# Substitutions in a nanobody against a COX assembly mitochondrial protein

The binder covers a largely helical surface of a COX assembly mitochondrial protein from Triparma laevis, where nonpolar side chains lie among charged and polar ones. The target sequence may represent one domain of the protein.

Target: MSSAADRKDTGRDGRLNYSNQAEHALRKELSEIAKTACKENSVALGDCARKEGILVVFKCRKEKDALNSCLNVFTNEKAFEEYKQKRALELSQK

Starting nanobody (VHH): QVQLVESGGGLVQAGGSLRLSCAASGATRDVYYVTWFRQAPGKEREFVAAVVLVVSRTTYLPSVKGRFTISRDNAKNTVYLQMSSLKPEDTAVYYCGGSKSGNVDTEKYIKYWGQGTQVTVSS

Backbone model:
Amino acid sequence: MSSAADRKDTGRDGRLNYSNQAEHALRKELSEIAKTACKENSVALGDCARKEGILVVFKCRKEKDALNSCLNVFTNEKAFEEYKQKRALELSQK
Amino acid sequence: QVQLVESGGGLVQAGGSLRLSCAASGATRDVYYVTWFRQAPGKEREFVAAVVLVVSRTTYLPSVKGRFTISRDNAKNTVYLQMSSLKPEDTAVYYCGGSKSGNVDTEKYIKYWGQGTQVTVSS
């Protein structure tokens, strides 16, 4: 991970400007990435919940922890800032 | 369509170092993880290390943790596996794979495979 001392300082001509709508769209993209990346863990928790019923809180902790660990990779502000920078680089390259 | 190309393999003496590269091209947004696997003669392919491309997270096979380091260079669309303190048991063909699934240690979820690069560690 690099710590950028300043933002991608290309002004407006080489940098994609992020409006509130654009940031909302990027957060949605990252959320969909997280859902796809953690799909198997989500299915595993769901399967466990169907098997254990009301005991899910006690019997499916491993599955819940695995899902949360997977999602935590994506559900934080550092991840979102890294994602914005990655997307800006991709869009500036045609 | 993502193409992955490994390079950097070779012959090295025990205790030595090598750096493998996995260069990605094509529709690279279709890949969330890059994973290194290895396969020794007569054995099943085994997970070695993985990195999340959108954020800086890594995972390692316990037997290589501390000796191998996976990293990425987003500008070059390239993932590296720095291997140090190499042992004869590290001898294998090393493959990089690309996937969307966080189940990176399971080869059935790998969507794109490279051709492999041979690493041979002599005693």

All structures and binding outcomes described here are computational predictions, not measurements. Residues are numbered sequentially along each chain, without an antibody numbering scheme. Each trial makes substitutions in the baseline, the best nanobody so far, and is compared with it.

## Loop contacts with the target helices

Trial 1, p.Ser56Gly/p.Ser101Asn, changes two binder serines. Ser56 in CDR2 hydrogen-bonds through its backbone to target Glu82, and Ser101 in CDR3 bonds to target Glu40. Predicted binding is much weaker, and no reliable pose emerges. Added flexibility or an altered hydrogen-bond geometry could be responsible.

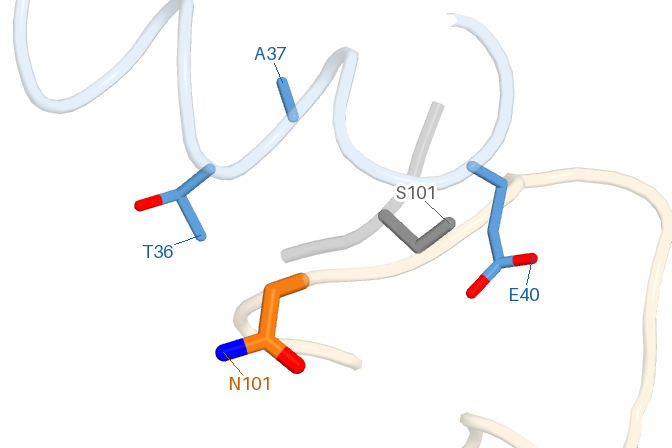
Binder p.Ser101Asn beside target Thr36, Ala37 and Glu40, with the old side chain gray, the new one orange and target residues blue. These views use one predicted model apiece and draw its polar contacts as dashes; the text goes by what most predictions agree on, which may be fewer bonds.

Trial 2, p.Arg29Val/p.Tyr32Arg, alters CDR1, where Arg29 lies near the like-charged target Arg87 and Tyr32 rests on target Ile33, Thr36 and Ala37. The calculation strongly disfavors the pair and cannot place the binder with confidence. Arginine may suit this mostly nonpolar patch poorly, although its effect is not isolated.

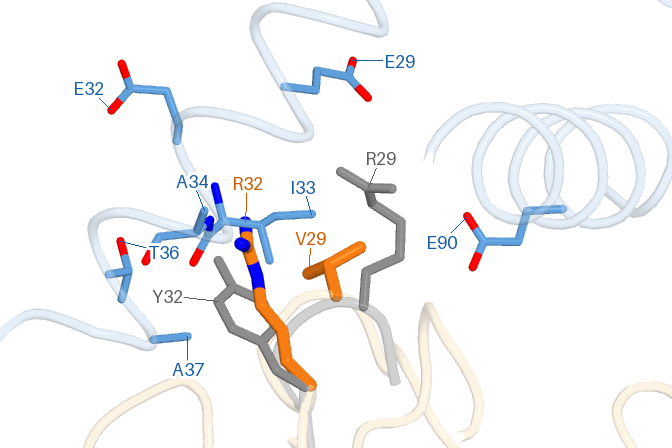
Binder p.Arg29Val/p.Tyr32Arg, overlaid on the baseline pose, near target Ile33, Thr36, Ala37 and Glu90.

In trial 3, p.Lys100Leu/p.Gly102Thr replaces a CDR3 lysine lying against target Thr36 and a glycine whose backbone hydrogen-bonds to that of target Ala37. The variant ranks far lower, with no dependable pose. Branched side chains may crowd this close approach to the helix.

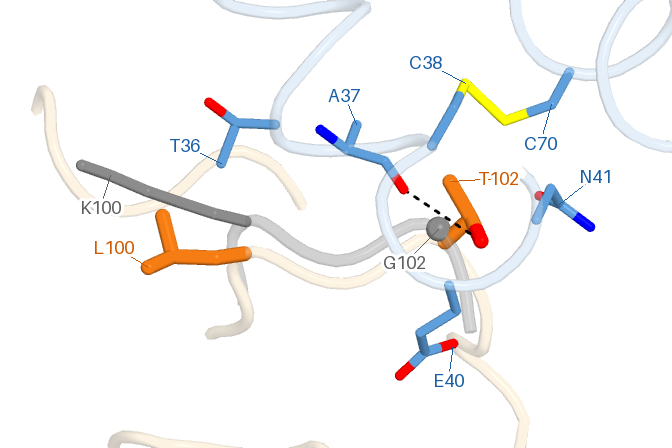
Binder p.Lys100Leu/p.Gly102Thr beside target Thr36, Ala37 and Glu40.

Trial 4, p.Tyr32Leu/p.Leu53Phe, changes the ring covering target Ile33, Thr36 and Ala37, along with a CDR2 leucine that grazes target Lys86. The result is a poorer predicted binder. Leu32 reaches only Ala37, and Phe53 remains peripheral. CDR3 gains hydrogen bonds to target Ala66 and Asn41, but binder Tyr33, Ser56 and Lys100 lose contacts. Reduced coverage of the helix plausibly contributes.

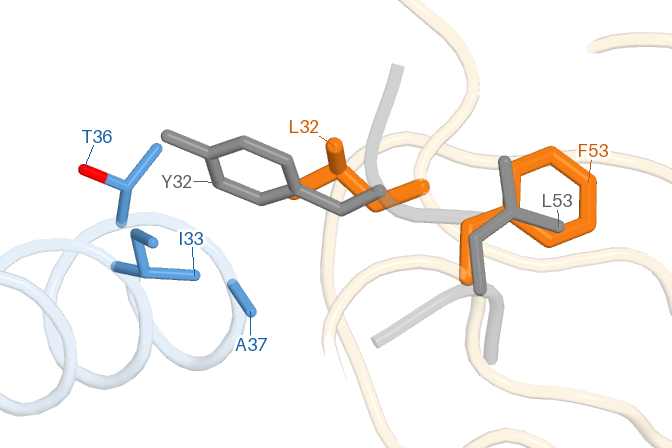
Binder p.Tyr32Leu/p.Leu53Phe with target Ile33, Thr36 and Ala37.

## The hydrophobic patch and CDR3

Trial 5 is p.Val54Ile/p.Gly102Ala. Binder Val54 in CDR2 nestles among target Ile33, Phe74, Tyr83 and Lys86, while Gly102 makes the backbone bond to target Ala37. Predicted binding is stronger, and the variant becomes the baseline. Both positions keep their partners, and binder Ala75 now meets target Leu89. Isoleucine may fill the patch more fully and alanine may steady the loop, but neither can be credited separately.

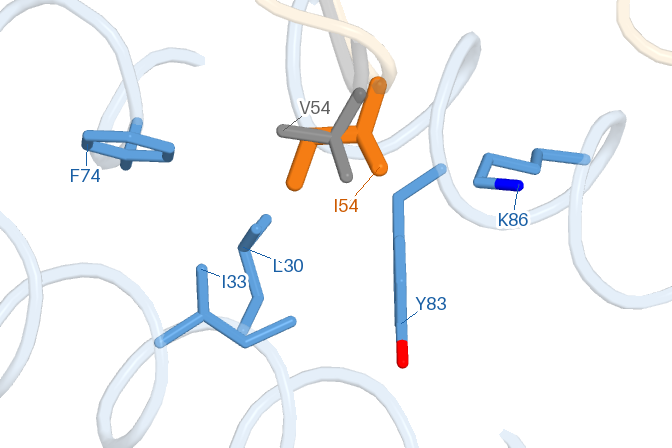
Binder p.Val54Ile among target Leu30, Ile33, Phe74, Tyr83 and Lys86.

Trial 6, p.Tyr33Arg/p.Ile54Tyr, replaces that isoleucine and a CDR1 tyrosine, which in this baseline contacts target Ala37 and Phe74. The variant ranks far lower and has no trustworthy pose. Either charge or added bulk could disturb the nonpolar surface.

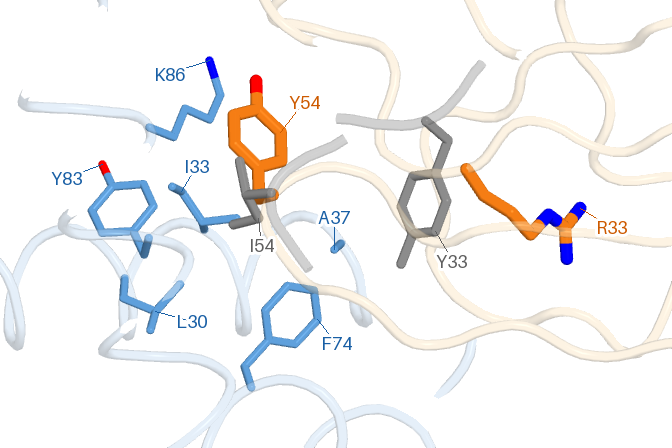
Binder p.Tyr33Arg/p.Ile54Tyr with target Ile33, Ala37, Phe74 and Tyr83.

Trial 7, p.Ile110Tyr, concerns a CDR3 residue with no persistent target contact. It is strongly disfavored by the calculation. Tyr110 also stays off the target, yet binder Ile54 loses target Lys86, and binder Ser56 and framework Arg72 both lose target Glu82. The effect is presumably indirect, perhaps through loop conformation.

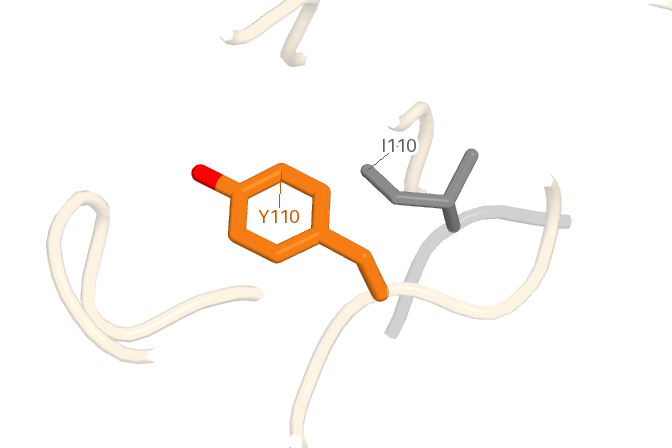
Binder p.Ile110Tyr, with no target residue close enough to be drawn.

In trial 8, p.Ser101Lys replaces the hydroxyl bonded to target Glu40. Predicted binding is far weaker, and the pose becomes uncertain. Although lysine complements the acid's charge, this site seems to need a short donor, consistent with the asparagine variant in trial 1.

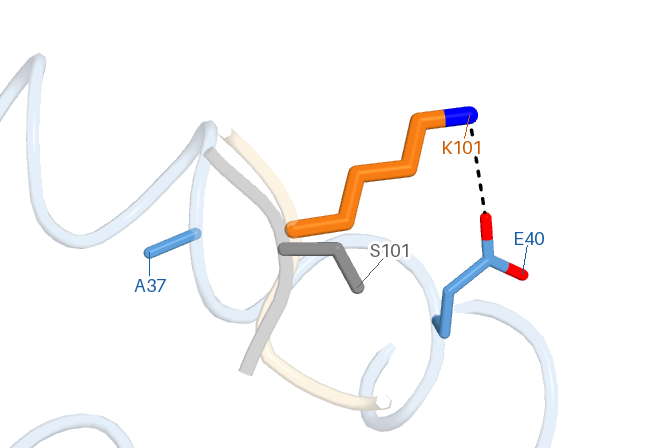
Binder p.Ser101Lys beside target Ala37 and Glu40.

## CDR1 and the edges of the site

Trial 9, p.Tyr33Asn/p.Asn103Tyr, changes the ring on target Ala37 and Phe74 and a CDR3 asparagine that brushes target Glu40. This design ranks lower. Asn33 holds no stable contact, whereas Tyr103 lies against target Glu40 and Asn41 and hydrogen-bonds to the latter. Binder Arg29 and Ala102 gain contacts, while Val52, Ile54 and Ala75 lose some. The gains may only partly offset removal of the ring.

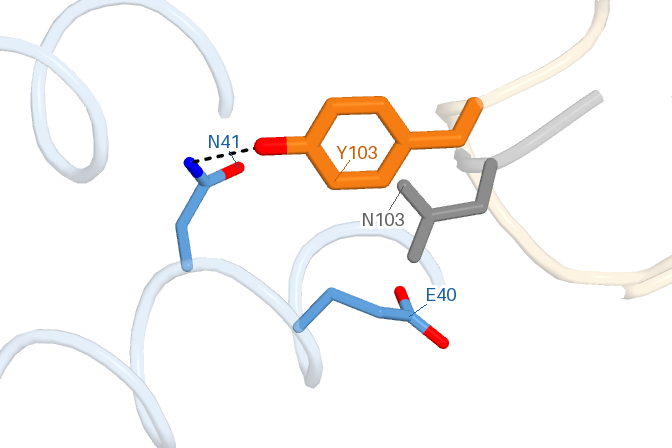
Binder p.Asn103Tyr beside target Glu40 and Asn41.

Trial 10, p.Arg29Glu, reverses the charge of a residue that sits near target Arg87 and touches target Glu90. The variant is a poorer predicted binder. Glu29 of the binder finds no lasting partner, so any relief of repulsion from Arg87 may be outweighed by losing the Glu90 contact.

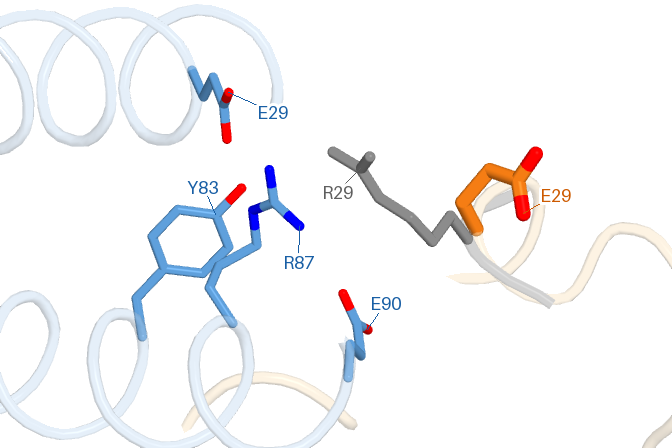
Binder p.Arg29Glu near target Glu29, Tyr83, Arg87 and Glu90.

Trial 11 makes p.Tyr33Arg alone, at the contact with target Ala37 and Phe74. The calculation strongly disfavors it and yields no reliable pose. This substitution could therefore account for trial 6 by itself, probably because a flexible, charged chain replaces a ring on nonpolar residues.

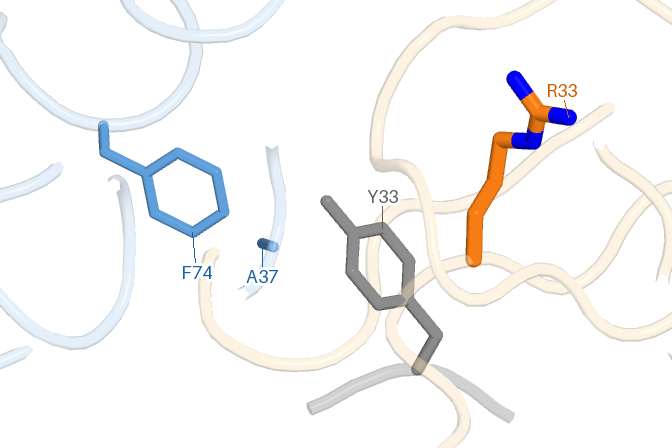
Binder p.Tyr33Arg with target Ala37 and Phe74.

Trial 12, p.Tyr33Leu, puts an aliphatic side chain in place of the same ring on target Ala37 and Phe74. It ranks far lower, again without a settled pose. Hydrophobicity alone appears insufficient, and tyrosine's shape or hydroxyl may matter.

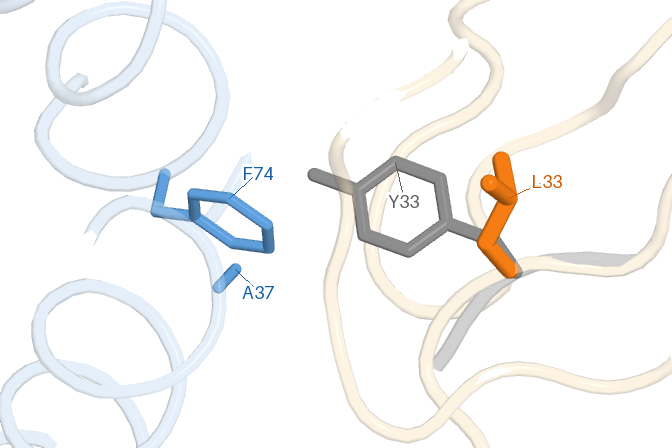
Binder p.Tyr33Leu, overlaid on the baseline pose, with target Ala37 and Phe74.

Trial 13 is p.Tyr32Phe/p.Lys100Thr. Binder Tyr32 contacts target Ile33 and Thr36, and Lys100 also leans on Thr36. Predicted binding is much weaker. Phe32 keeps both contacts and binder Arg29 gains a salt bridge to target Glu90, but Thr100 only skims target Thr36 and Ala37. Lysine's lost reach is a plausible cause, though the missing tyrosine hydroxyl cannot be excluded.

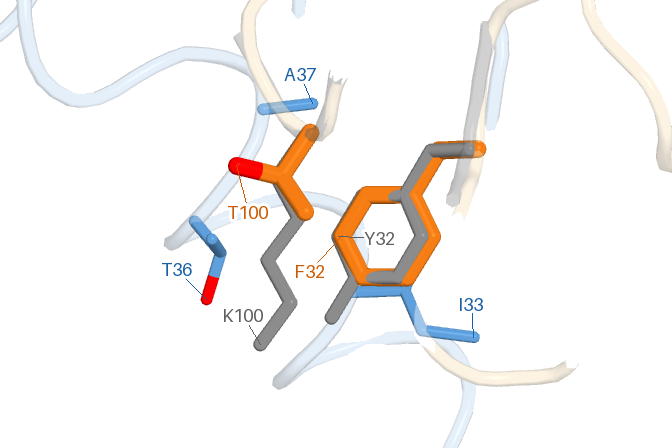
Binder p.Tyr32Phe/p.Lys100Thr with target Ile33, Thr36 and Ala37.

Trial 14, p.Lys100Val/p.Tyr109Asn, shortens the CDR3 side chains resting on target Thr36 and Glu40, respectively. The pair gives a far poorer predicted binder whose placement is unresolved. Both contacts may depend on side-chain length, but their contributions are not separated.

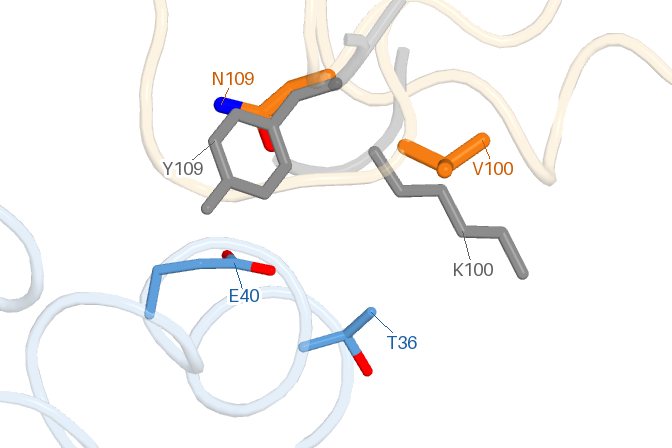
Binder p.Lys100Val/p.Tyr109Asn, overlaid on the baseline pose, with target Thr36 and Glu40.

## CDR2 around target Phe74

Trial 15, p.Val52Asn, introduces a polar amide where valine sits against target Val73 and Phe74. The calculation favors it, and it is carried forward as the baseline. Asn52 touches those residues only lightly, and binder Ala102 settles onto target Ala37. Binder Tyr33 loses Ala37, while Ser56 and Arg72 lose their bonds to target Glu82. These contacts do not readily explain the improvement.

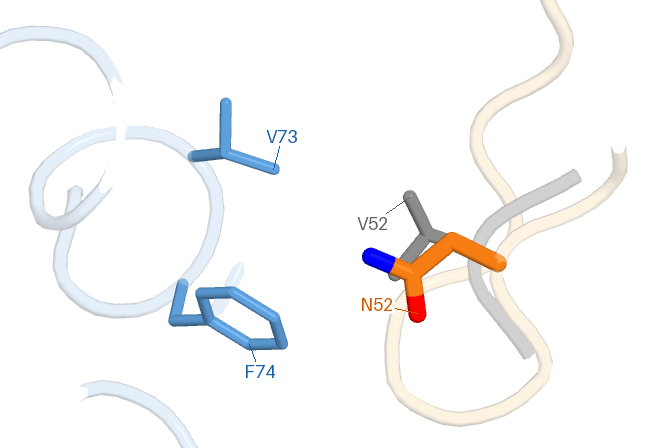
Binder p.Val52Asn beside target Val73 and Phe74.

Trial 16, p.Ile54Phe/p.Ser101Gly, replaces the isoleucine now contacting target Ile33, Phe74 and Tyr83 and the serine bonded to target Glu40. The variant ranks far lower. Phe54 trades Phe74 for target Lys86, Gly101 merely grazes target Ala37, and binder Ala102 loses its side-chain packing there. Loss of the Glu40 bond is a likely contributor.

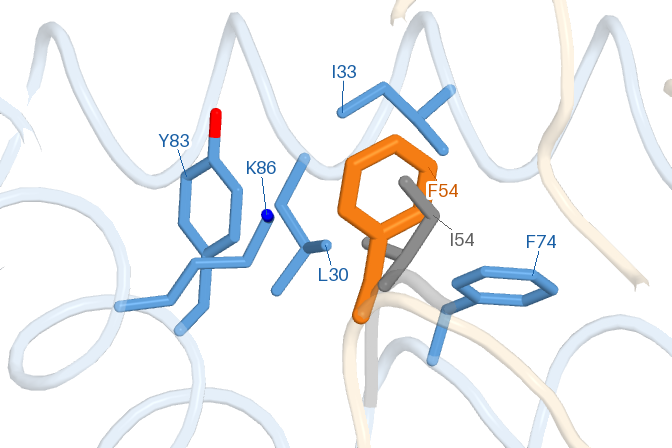
Binder p.Ile54Phe among target Leu30, Ile33, Phe74, Tyr83 and Lys86.

Trial 17 makes p.Ile54Tyr alone, at the same contact with target Ile33, Phe74 and Tyr83. Predicted binding is essentially unchanged, and the baseline is retained. Tyr54 likewise trades Phe74 for target Lys86, while binder Ser56 bonds to target Glu82 and Ala75 meets target Leu89. The patch appears to tolerate a ring, which points toward p.Ser101Gly as the main liability in trial 16 without proving it.

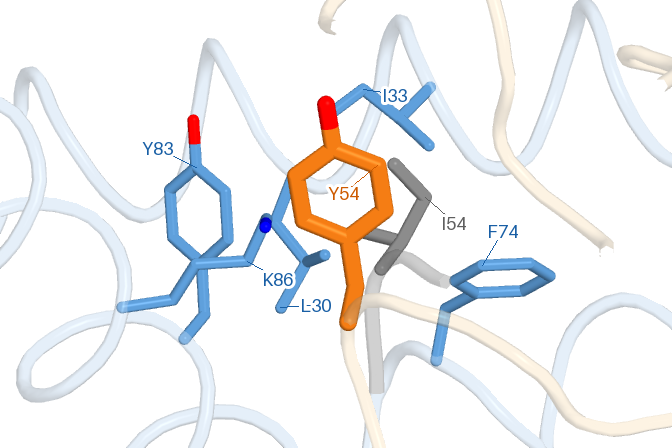
Binder p.Ile54Tyr among target Leu30, Ile33, Phe74, Tyr83 and Lys86.

## The resulting interface

The best design overall comes from trial 15 and carries p.Val52Asn/p.Val54Ile/p.Gly102Ala. It ranks far higher than the starting nanobody, and its interface is predicted with confidence.

Final nanobody: QVQLVESGGGLVQAGGSLRLSCAASGATRDVYYVTWFRQAPGKEREFVAAVNLIVSRTTYLPSVKGRFTISRDNAKNTVYLQMSSLKPEDTAVYYCGGSKSANVDTEKYIKYWGQGTQVTVSS

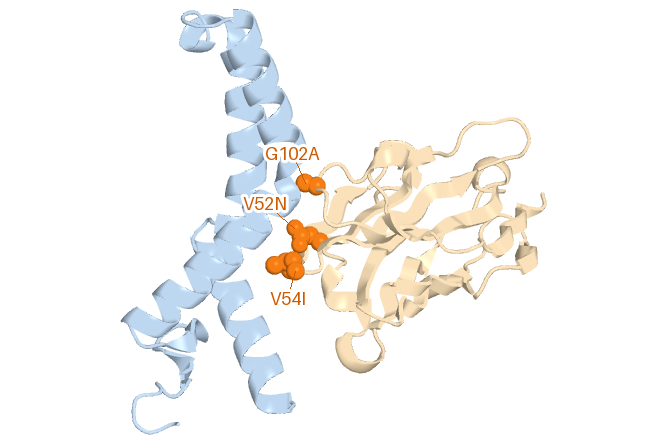
The final complex, with the target pale blue, the binder pale orange and side chains that differ from the start shown as orange spheres.

On the target's nonpolar surface, the predictions favor binder Tyr32 over Ile33 and Thr36, Tyr33 against Phe74, and a sizeable hydrophobic residue at position 54 among Ile33, Phe74 and Tyr83. Isoleucine serves there, and tyrosine does about as well. Binder Val55 covers target Val73, Phe74 and Ala79, and Arg57 forms a salt bridge with target Glu82, although neither was varied. At neighboring binder position 52, asparagine is preferred to valine.

In CDR3, they favor a short hydrogen-bond donor, Ser101, facing target Glu40, and a small residue, Ala102, whose backbone bonds to target Ala37. The long Lys100 and aromatic Tyr109 lie against target Thr36 and Glu40, respectively. Every variant replacing them ranks far lower, though always with two substitutions present.

The clearest changes to avoid, according to the predictions, are arginine or leucine at binder position 33, lysine at 101, glutamate at 29, and tyrosine at 110, even though that last position makes no steady contact with the target.